# Fitting a helical minibinder to a charged face of a DUF433 protein

The site on this target, a DUF433 domain-containing protein from an unclassified Scytonema, poses a problem of mixed chemistry. Glutamates and arginines lie among aromatic rings and loops with exposed backbone, and a binder has to compensate for the water it strips from each polar group it covers.

The target sequence: MKKIIKVTSQGISLDQFIIWAVAEKIGILNQPVDDPAFLGITYRSGASGMRVPVLQGTGLRVQTVVIANQQWGLSVPQIADEYNLSENQVHEALAFYVAHSQEIDRAIAAEQAFESHHV

The starting minibinder, 92 residues long: SDRDRDRDRDRDRDRERRFRSILRLAQRLAREARRAGTLPPKVAAELAAVQQRDERRRRAGGDEPWTARRRFELDESAADLIDIIEAIEEAQ

Computed backbone of the complex, before any changes:
């Protein structure tokens, strides 16, 4: 952390703690590290610089598969047919979700919040 | 089944409607950002790529059957557009 945290005579200010927490989270989100347990998943940077996991070779985002499964209620074979994927690719995206659920859930929630606010 | 076929048509129409709505918003925000001098060149290029894919698809005609490739392209483009809009808003 390059920011100097100044502690008041009474303790760390709430603003300093929030700034530190946001900077740490941005640093984690900016790490383009593939998970070696999921060779078929890689990260791509979008226009905003946000890193998102995609099925390698296709560019389809893992959260797209998760939404199709959880919100549209499609089965693995149906998702494979929907996007011309192998069932193994769909299984890997869903397994990646289980291992990275907090990351993917936040991305889905952010997209839904965007749509309800702007569209 | 007939129910499955109806659900497929509904998803495809929602997919198209969603894409069009987001594209129009992205185009409007990009025009405003361009006038204000705040549109990053990388973001402009990514929006142009989405627009070019859409134009090619529209020139091919609107009566083509729904394919997995079309579904993929519309869903991926909508996601790209949302990210583009966020990049425009962050640059303002």
């Amino acid at each position: 952390m390059k920011k100097i945290i100044k502690v008041t005579s009474q303790g760390i200010s709430l603003d300093q703690f929030i700034i530190w927490a946001v900077a740490e989270k941005i640093g984690i989100l900016n790490q383009p590290v593939d998970d070696p347990a999921f060779l078929g998943i890689t990260y791509r940077s979008g226009a905003s610089g946000m890193r998102v996991p995609v099925l390698q070779g296709t560019g389809l985002r893992v959260q797209t598969v998760v939404i199709a499964n959880q919100q549209w209620g499609l089965s693995v074979p149906q998702i494979a047919d929907e996007y011309n994927l192998s069932e193994n690719q769909v299984h890997e995206a869903l397994a990646f979700y289980v291992a990275h659920s907090q990351e993917i859930d936040r991305a889905i929630a952010a997209e839904q919040a965007f749509e309800s606010h702007h569209v | 089944s007939d129910r499955d076929r109806d659900r497929d048509r509904d998803r495809d129409r929602d997919r198209e409607r969603r894409f069009r709505s987001i594209l129009r918003l992205a185009q409007r925000l990009a025009r405003e950002a361009r006038r204000a001098g705040t549109l990053p060149p990388k973001v402009a290029a990514e929006l142009a790529a989405v627009q070019q894919r859409d134009e090619r698809r529209r020139r091919a005609g609107g009566d083509e059957p729904w394919t997995a490739r079309r579904r993929f392209e519309l869903d991926e483009s909508a996601a790209d557009l949302i990210d583009i809009i966020e990049a425009i808003e962050e640059a303002q």

Every structure and every verdict on binding here comes from prediction, and none from experiment.

At the outset, binder helix 1 presents arginines to target Glu82, Glu111 and Glu115, while helix 2 touches target Ala47. Helix 3 runs from target Tyr83, past Leu60 and Arg61, to Phe114 and the loop carrying Ala47 and Ser48. Each round makes substitutions in the incumbent, the best design up to that point.

## The rim of the interface

Round 1 makes E90Q, which is predicted to strengthen binding. Near the end of binder helix 3, glutamate and glutamine alike only graze target Ser48. Nearby, binder Glu86 now rests against that serine, while binder Phe72 loses touch with target Gly59. Removing a charge from an acidic stretch of helix may ease its approach to the loop, though the contacts say little. This variant becomes the incumbent.

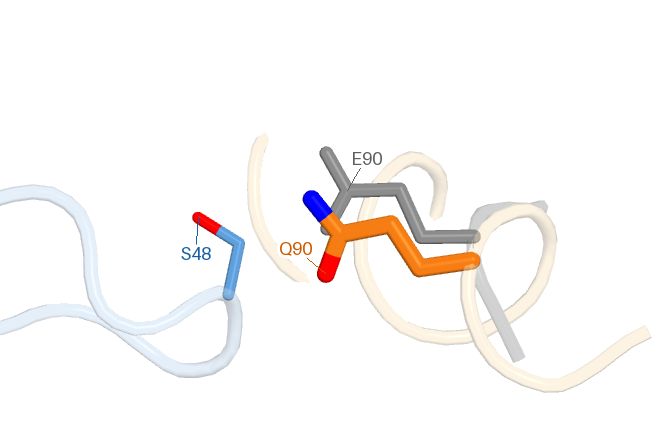
E90Q beside target Ser48, with the old side chain in gray, the new one in orange and the target in blue. In every panel, a dashed line is a polar contact in that particular model; the text counts only contacts that most of the models share.

Round 2 tries Q27E, and predicted binding stays about level. This helix 1 position has no lasting contact with the target as either amide or acid, which probably explains the indifference. The incumbent keeps Gln27.

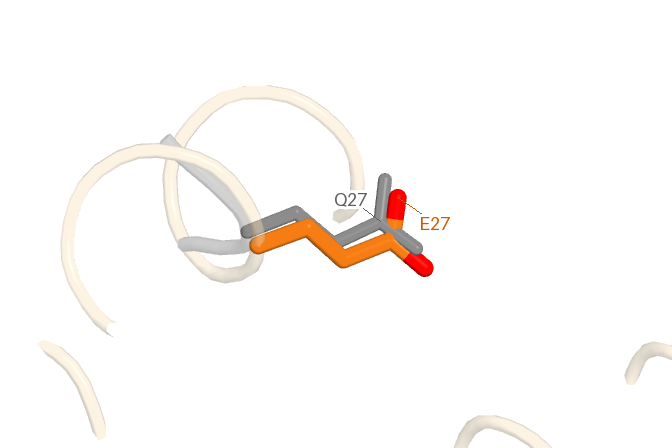
Q27E, with no target residue near enough to be drawn.

## The polar contacts along the helices

Round 3 combines R18A, F72R and Q90A, and is predicted to weaken binding sharply. In the incumbent, Arg18 forms salt bridges with target Glu111 and Glu115, Phe72 lies against target Thr58 and Leu60, and Gln90 brushes target Ser48. The variant cannot be placed reliably, so it has no new contacts to read. Lost charge pairing and a charge brought up to a leucine are both plausible costs, but they cannot be separated, and the set is dropped.

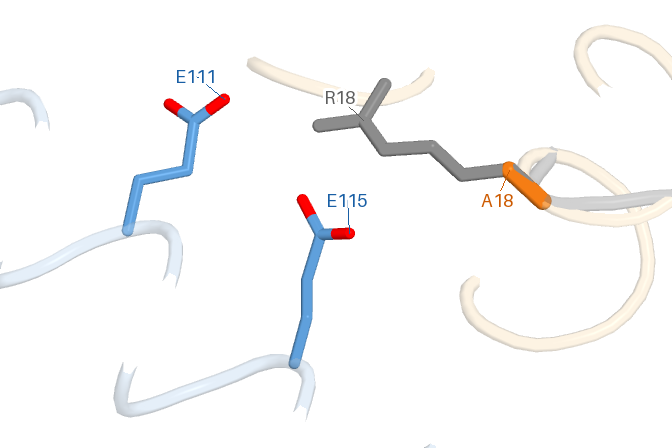
R18A laid onto the earlier pose, with target Glu111 and Glu115.

Round 4 brings R15H, D83N and A87S, with much weaker binding predicted. Binder Arg15 ordinarily pairs with target Glu82 and hydrogen-bonds to target Tyr83. Binder Asp83 hydrogen-bonds to the backbone of target Ala47 and Ser48 and to the serine side chain, and binder Ala87 sits against the same loop. Histidine has less reach than arginine, and asparagine lacks aspartate's charge, but with no dependable arrangement of the complex the cause stays open. The incumbent stands.

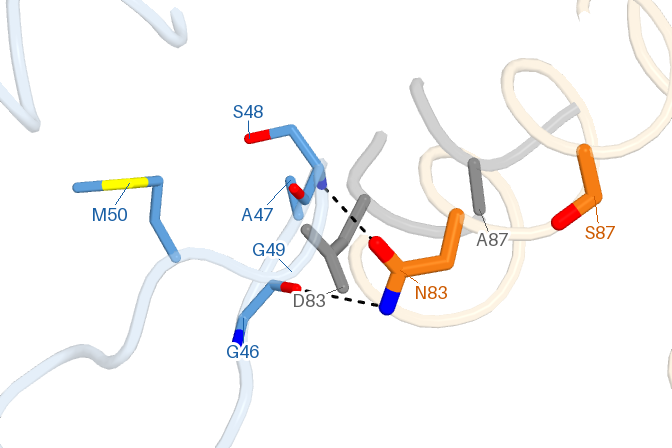
D83N and A87S beside the target segment from Gly46 to Met50.

In round 5, R11H, E46F and A79W together are predicted to weaken binding greatly. Binder His11 gives up the arginine's salt bridge to target Glu82 and its packing against Trp72 and Leu74. The other two gain neighbours: binder Phe46 adds target Gly46 to Ala47, and binder Trp79 adds target Arg44 and Val52 to Arg61. Binder Glu86, meanwhile, leaves target Ser48. Extra aromatic contact evidently does not guarantee a better design, and none of the three is kept.

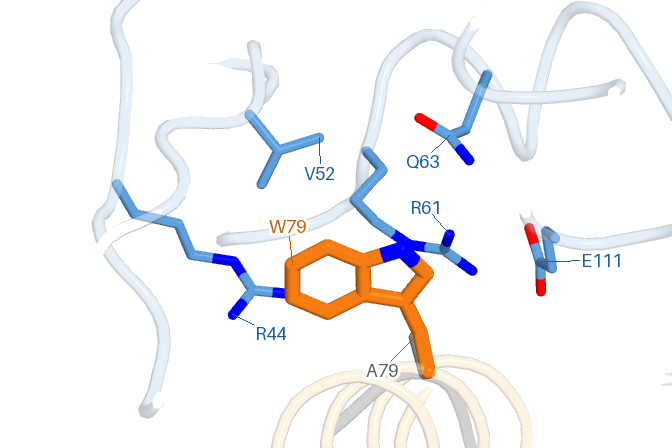
A79W among target Arg44, Val52, Arg61, Gln63 and Glu111.

## The middle of helix 3 and its surroundings

Round 6 makes D75I, and the predicted loss of binding is large. Binder Asp75 hydrogen-bonds to target Tyr83, whereas isoleucine cannot, and merely skims target Arg61, Thr64 and Trp72. The effect spreads to helix 1, where Arg11 loses its salt bridge to target Glu82 and Arg15 its hydrogen bond to target Tyr83. The aspartate seems to organize a polar network spanning both helices, and it stays.

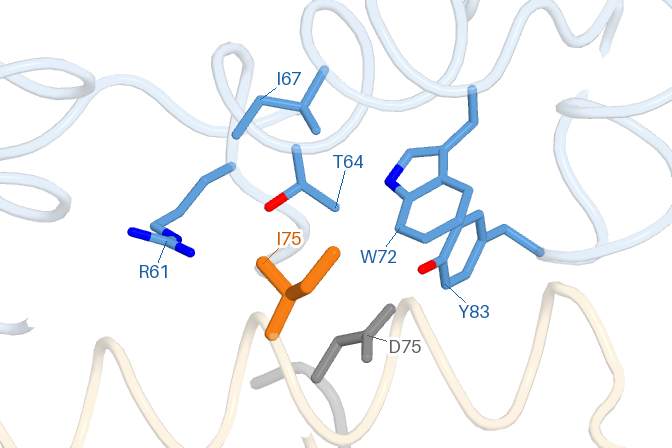
D75I with target Arg61, Thr64, Trp72 and Tyr83.

Round 7 tries A79L, which is predicted to strengthen binding. Alanine touches only target Arg61, while leucine also reaches Gln63 and Glu111. Binder Asp80 gains a salt bridge to target Arg61, although binder Ile82 slips off target Glu111. Long polar side chains have hydrocarbon stems, and leucine probably fills space between them that alanine leaves open. Leu79 joins the incumbent.

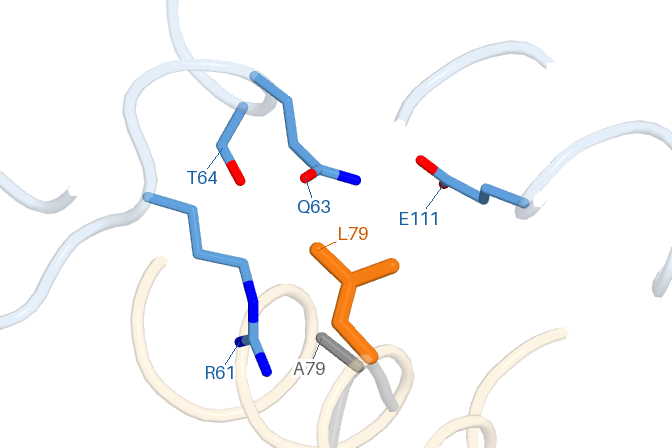
A79L among target Arg61, Gln63, Thor64 and Glu111.

With L29F, round 8 is predicted to weaken binding severely. Leu29, on binder helix 1, has no regular partner on the target, yet the variant finds no trustworthy docking position. The contacts do not explain this result. The incumbent is unchanged.

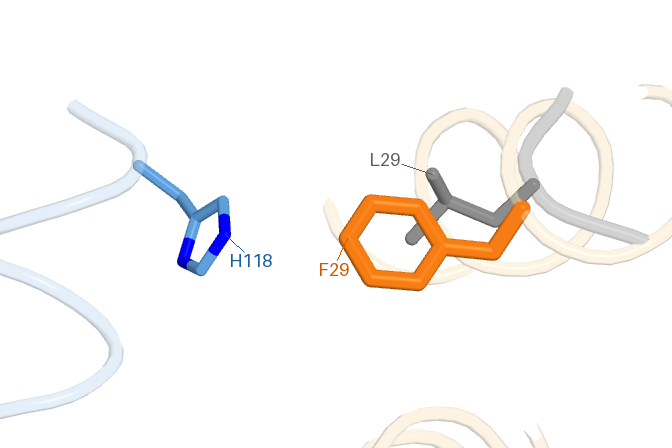
L29F laid onto the earlier pose, near target His118.

Round 9 joins R71E, L79M and I85V, and predicted binding falls steeply. In the incumbent, Arg71 lies against target Glu82, Leu79 against target Arg61, Gln63 and Glu111, and Ile85 against target Phe114. The new complex is too uncertain to interpret. An acid beside Glu82 could be repelled, and valine could cover less of the phenyl ring, but no substitution is isolated here. All are discarded.

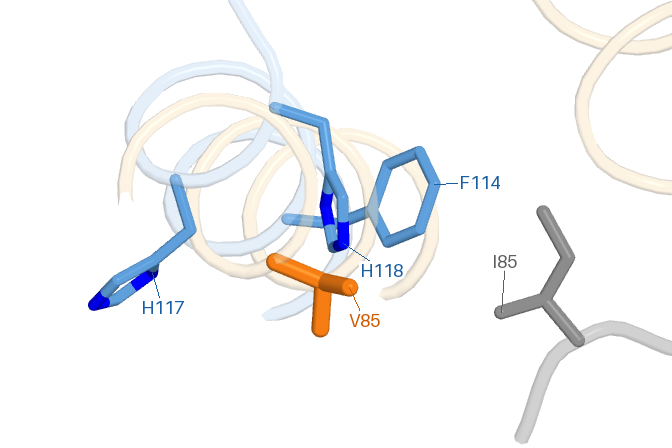
I85V laid onto the earlier pose, with target Phe114, His117 and His118.

Round 10 introduces D75K, also predicted to weaken binding greatly. Lysine abandons the aspartate's hydrogen bond and packing with target Tyr83, lying instead against target Thr64 and pairing with Glu111. Binder Arg18 loses its own bridge to that glutamate, and binder Leu79 loses target Gln63. Taken with the isoleucine result, this suggests a need for a short hydrogen-bond acceptor facing the tyrosine. The binder retains Asp75.

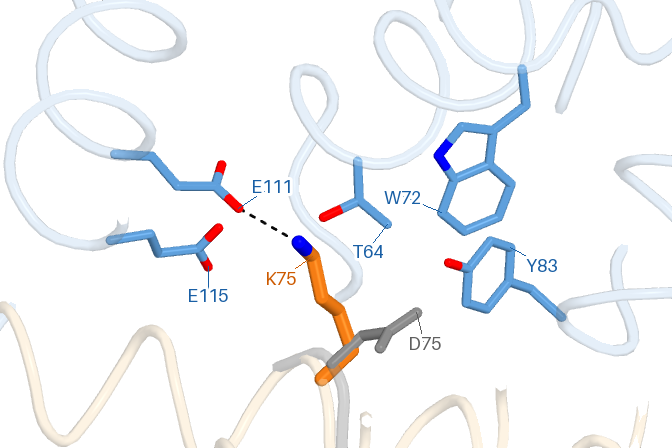
D75K with target Thor64, Trp72, Tyr83, Glu111 and Glu115.

Round 11 makes L79N, and the prediction is weaker binding. Asparagine stays against target Arg61 and adds a hydrogen bond to Thr64, but no longer meets Gln63 or Glu111. Since it is roughly leucine's size, the likely lesson is that nonpolar packing is worth more here than that hydrogen bond. Leu79 remains in the incumbent.

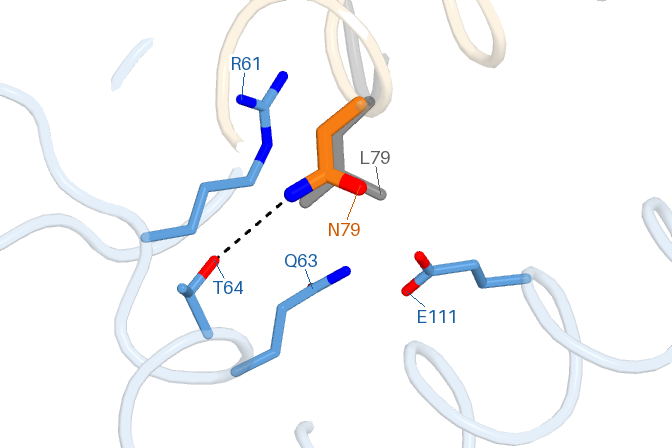
L79N among target Arg61, Gln63, Thor64 and Glu111.

In round 12, F72V leaves predicted binding essentially unchanged. The ring covers target Thr58 and Leu60, whereas valine meets Leu60 and Tyr83. Binder Arg71 also settles against that tyrosine and hydrogen-bonds to the backbone of target Glu82, while binder Asp8 comes near the like charge of Glu82. Gains and losses may cancel, so a smaller nonpolar residue seems adequate, but the incumbent keeps Phe72.

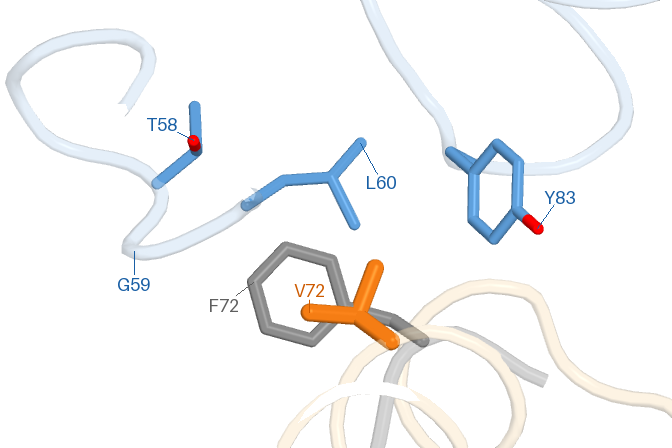
F72V with target Thr58, Gly59, Leu60 and Tyr83.

## The target's Ser48 loop and C-terminal helix

Round 13 tries D83M, which is predicted to weaken binding drastically. Binder Asp83 nestles against target Gly46 and Ser48, hydrogen-bonding to the loop backbone and the serine hydroxyl. Carboxylates are well suited to gathering backbone NH groups and hydroxyls, and methionine offers nothing comparable. That may be why the variant has no convincing placement. It is set aside.

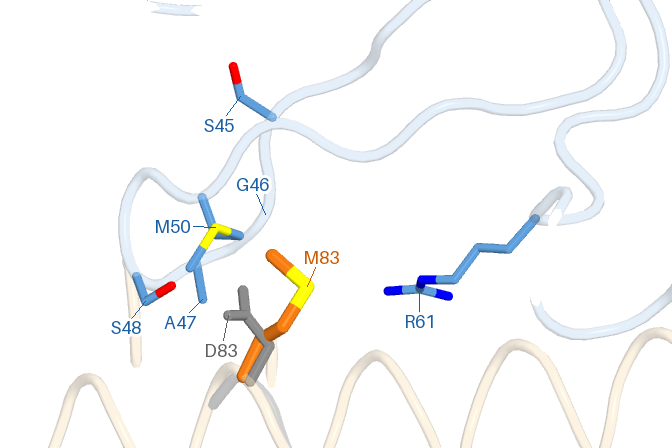
D83M laid onto the earlier pose, with target Gly46, Ala47, Ser48 and Arg61.

Round 14 puts D83Y at the same position, and predicted binding is again far weaker. No reliable complex emerges to replace the aspartate's grip on target Ala47 and Ser48. Tyrosine can hydrogen-bond, but its neutral hydroxyl sits at the far end of a bulky ring. The loop appears to prefer a compact acid, so the binder's Asp83 stays.

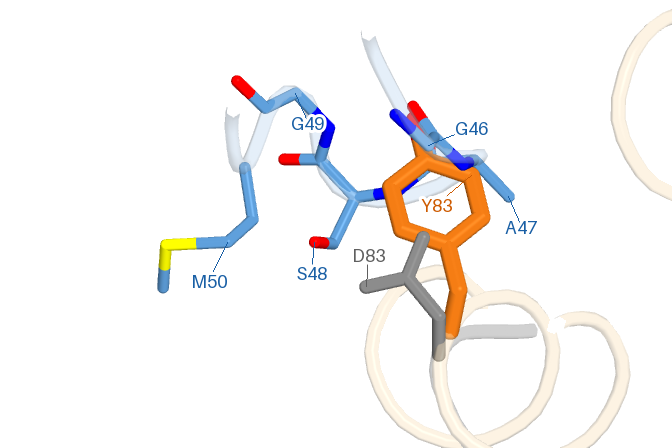
D83Y laid onto the earlier pose, beside target Gly46 through Met50.

Round 15 combines I22L, L29F and E86V, and is predicted to strengthen binding. On helix 1, Leu22 meets target Glu115 where isoleucine meets Phe114, and Phe29 makes a glancing contact with target His118 that leucine lacks. On helix 3, Val86 takes over the glutamate's packing against target Ser48. Binder Ile82 gains target Glu111 and Glu115, and binder Asp83 closes on target Ala47, while binder Arg18 stops packing against Glu115.

Shedding another acid near the loop may help, as may repacking along the target helix, but the credit cannot be assigned. Notice that L29F, so costly alone in round 8, is tolerated in this company. All three substitutions enter the incumbent.

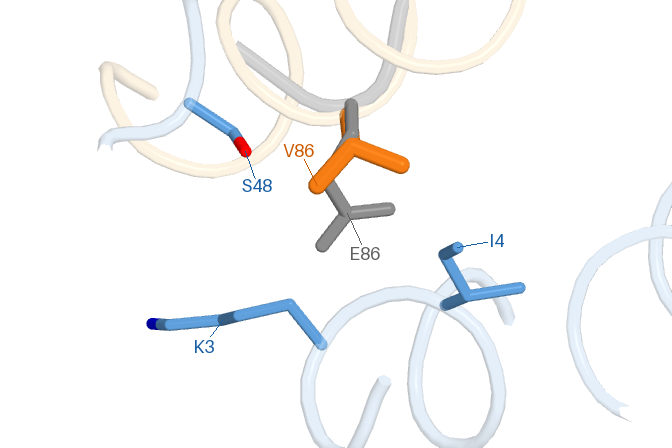
E86V with target Lys3, Ile4 and Ser48.

Round 16 follows with F29T, which makes no appreciable difference to predicted binding. Threonine loses the faint touch on target His118, suggesting that the ring contributes little to the preceding gain. The incumbent carries on with Phe29.

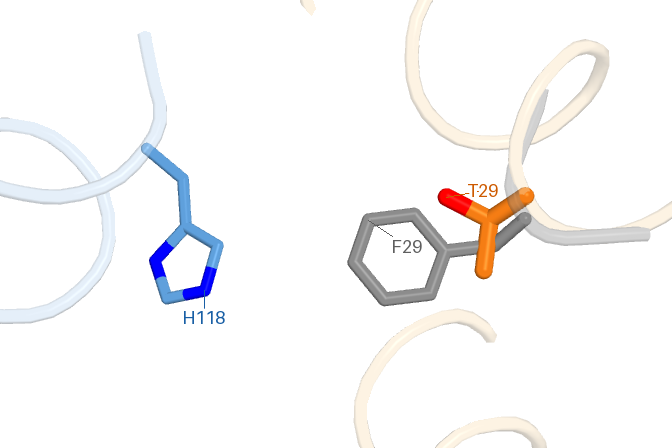
F29T near target His118.

## Around target Arg61 and Tyr83

In round 17, L25R, E76R and I82V are predicted to weaken binding by a wide margin. The incumbent's Glu76 forms salt bridges with target Arg44 and Arg61, hydrogen-bonds to Thr64 and the Arg61 backbone, and lies against Leu60. Binder Leu25 covers target Phe114 and His118, and binder Ile82 covers target Glu111, Phe114 and Glu115. Reversing a charge beside two arginines is an obvious suspect, but the nonpolar patch changes too, and the variant's position on the target is unresolved. The set is rejected.

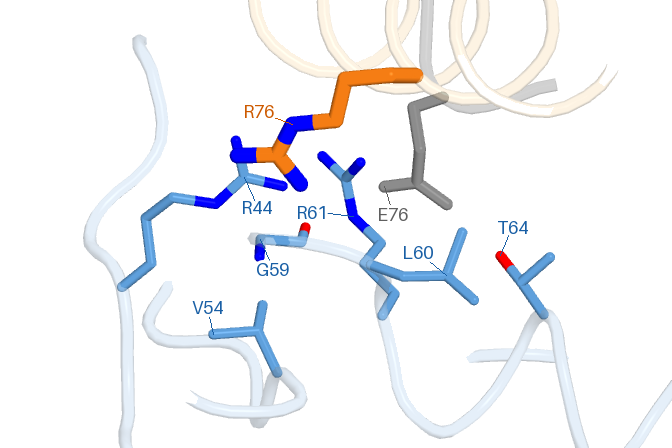
E76R laid onto the earlier pose, with target Arg44, Leu60, Arg61 and Thr64.

Round 18 brings E46M, D75A and I84F, and a large drop in binding is predicted. Binder Glu46 rests on target Ala47, which binder Ile84 only just reaches, and binder Asp75 holds target Tyr83. The variant gives no credible complex. Losing the aspartate fits rounds 6 and 10, though the other substitutions could also disturb the fit beside the loop. The incumbent holds.

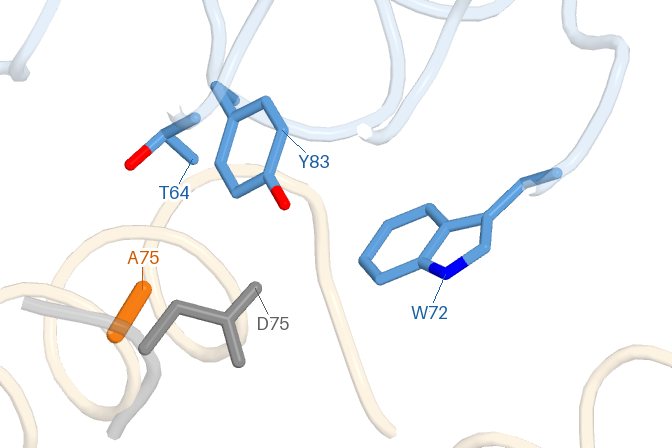
D75A laid onto the earlier pose, with target Thor64, Trp72 and Tyr83.

## The whole interface

The best design is the one from round 15, carrying I22L, L29F, A79L, E86V and E90Q. It is predicted to bind far more strongly than the starting design, and its interface is modelled with confidence.

Its sequence: SDRDRDRDRDRDRDRERRFRSLLRLAQRFAREARRAGTLPPKVAAELAAVQQRDERRRRAGGDEPWTARRRFELDESALDLIDIIVAIEQAQ

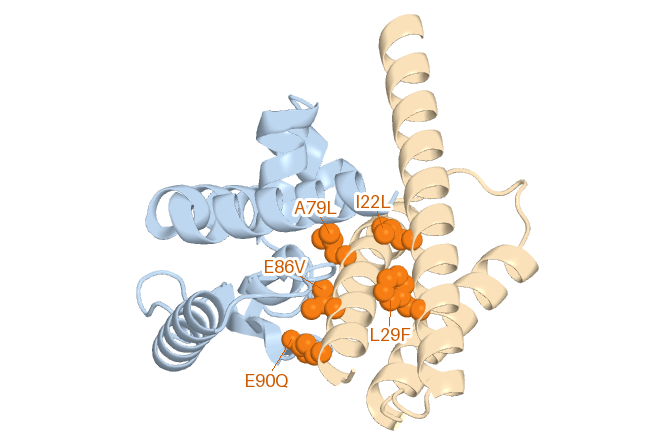
The final complex, with the target in pale blue, the binder in pale orange and side chains that differ from the start as orange spheres.

The predictions favor a binder whose helix 3 places acids precisely: Asp75 at target Tyr83, Asp83 at the target's Ala47 and Ser48, and Glu76 at target Arg44 and Arg61. Single substitutions support both aspartates, while the case for Glu76 rests on its contacts and a combined change. Between them, binder position 79 does better with leucine than with alanine or asparagine.

On less direct evidence, they favor keeping binder Arg11, Arg15, Arg18 and Arg71 near the target's glutamates, and nonpolar Leu25, Ile82 and Ile85 around target Phe114. Neutral glutamine is preferred to glutamate at binder position 90, and positions 27 and 72 allow some latitude, as does 29 depending on its company. The changes to avoid are those that trade either central aspartate for bulk or a positive charge, even when the replacement finds a new contact of its own.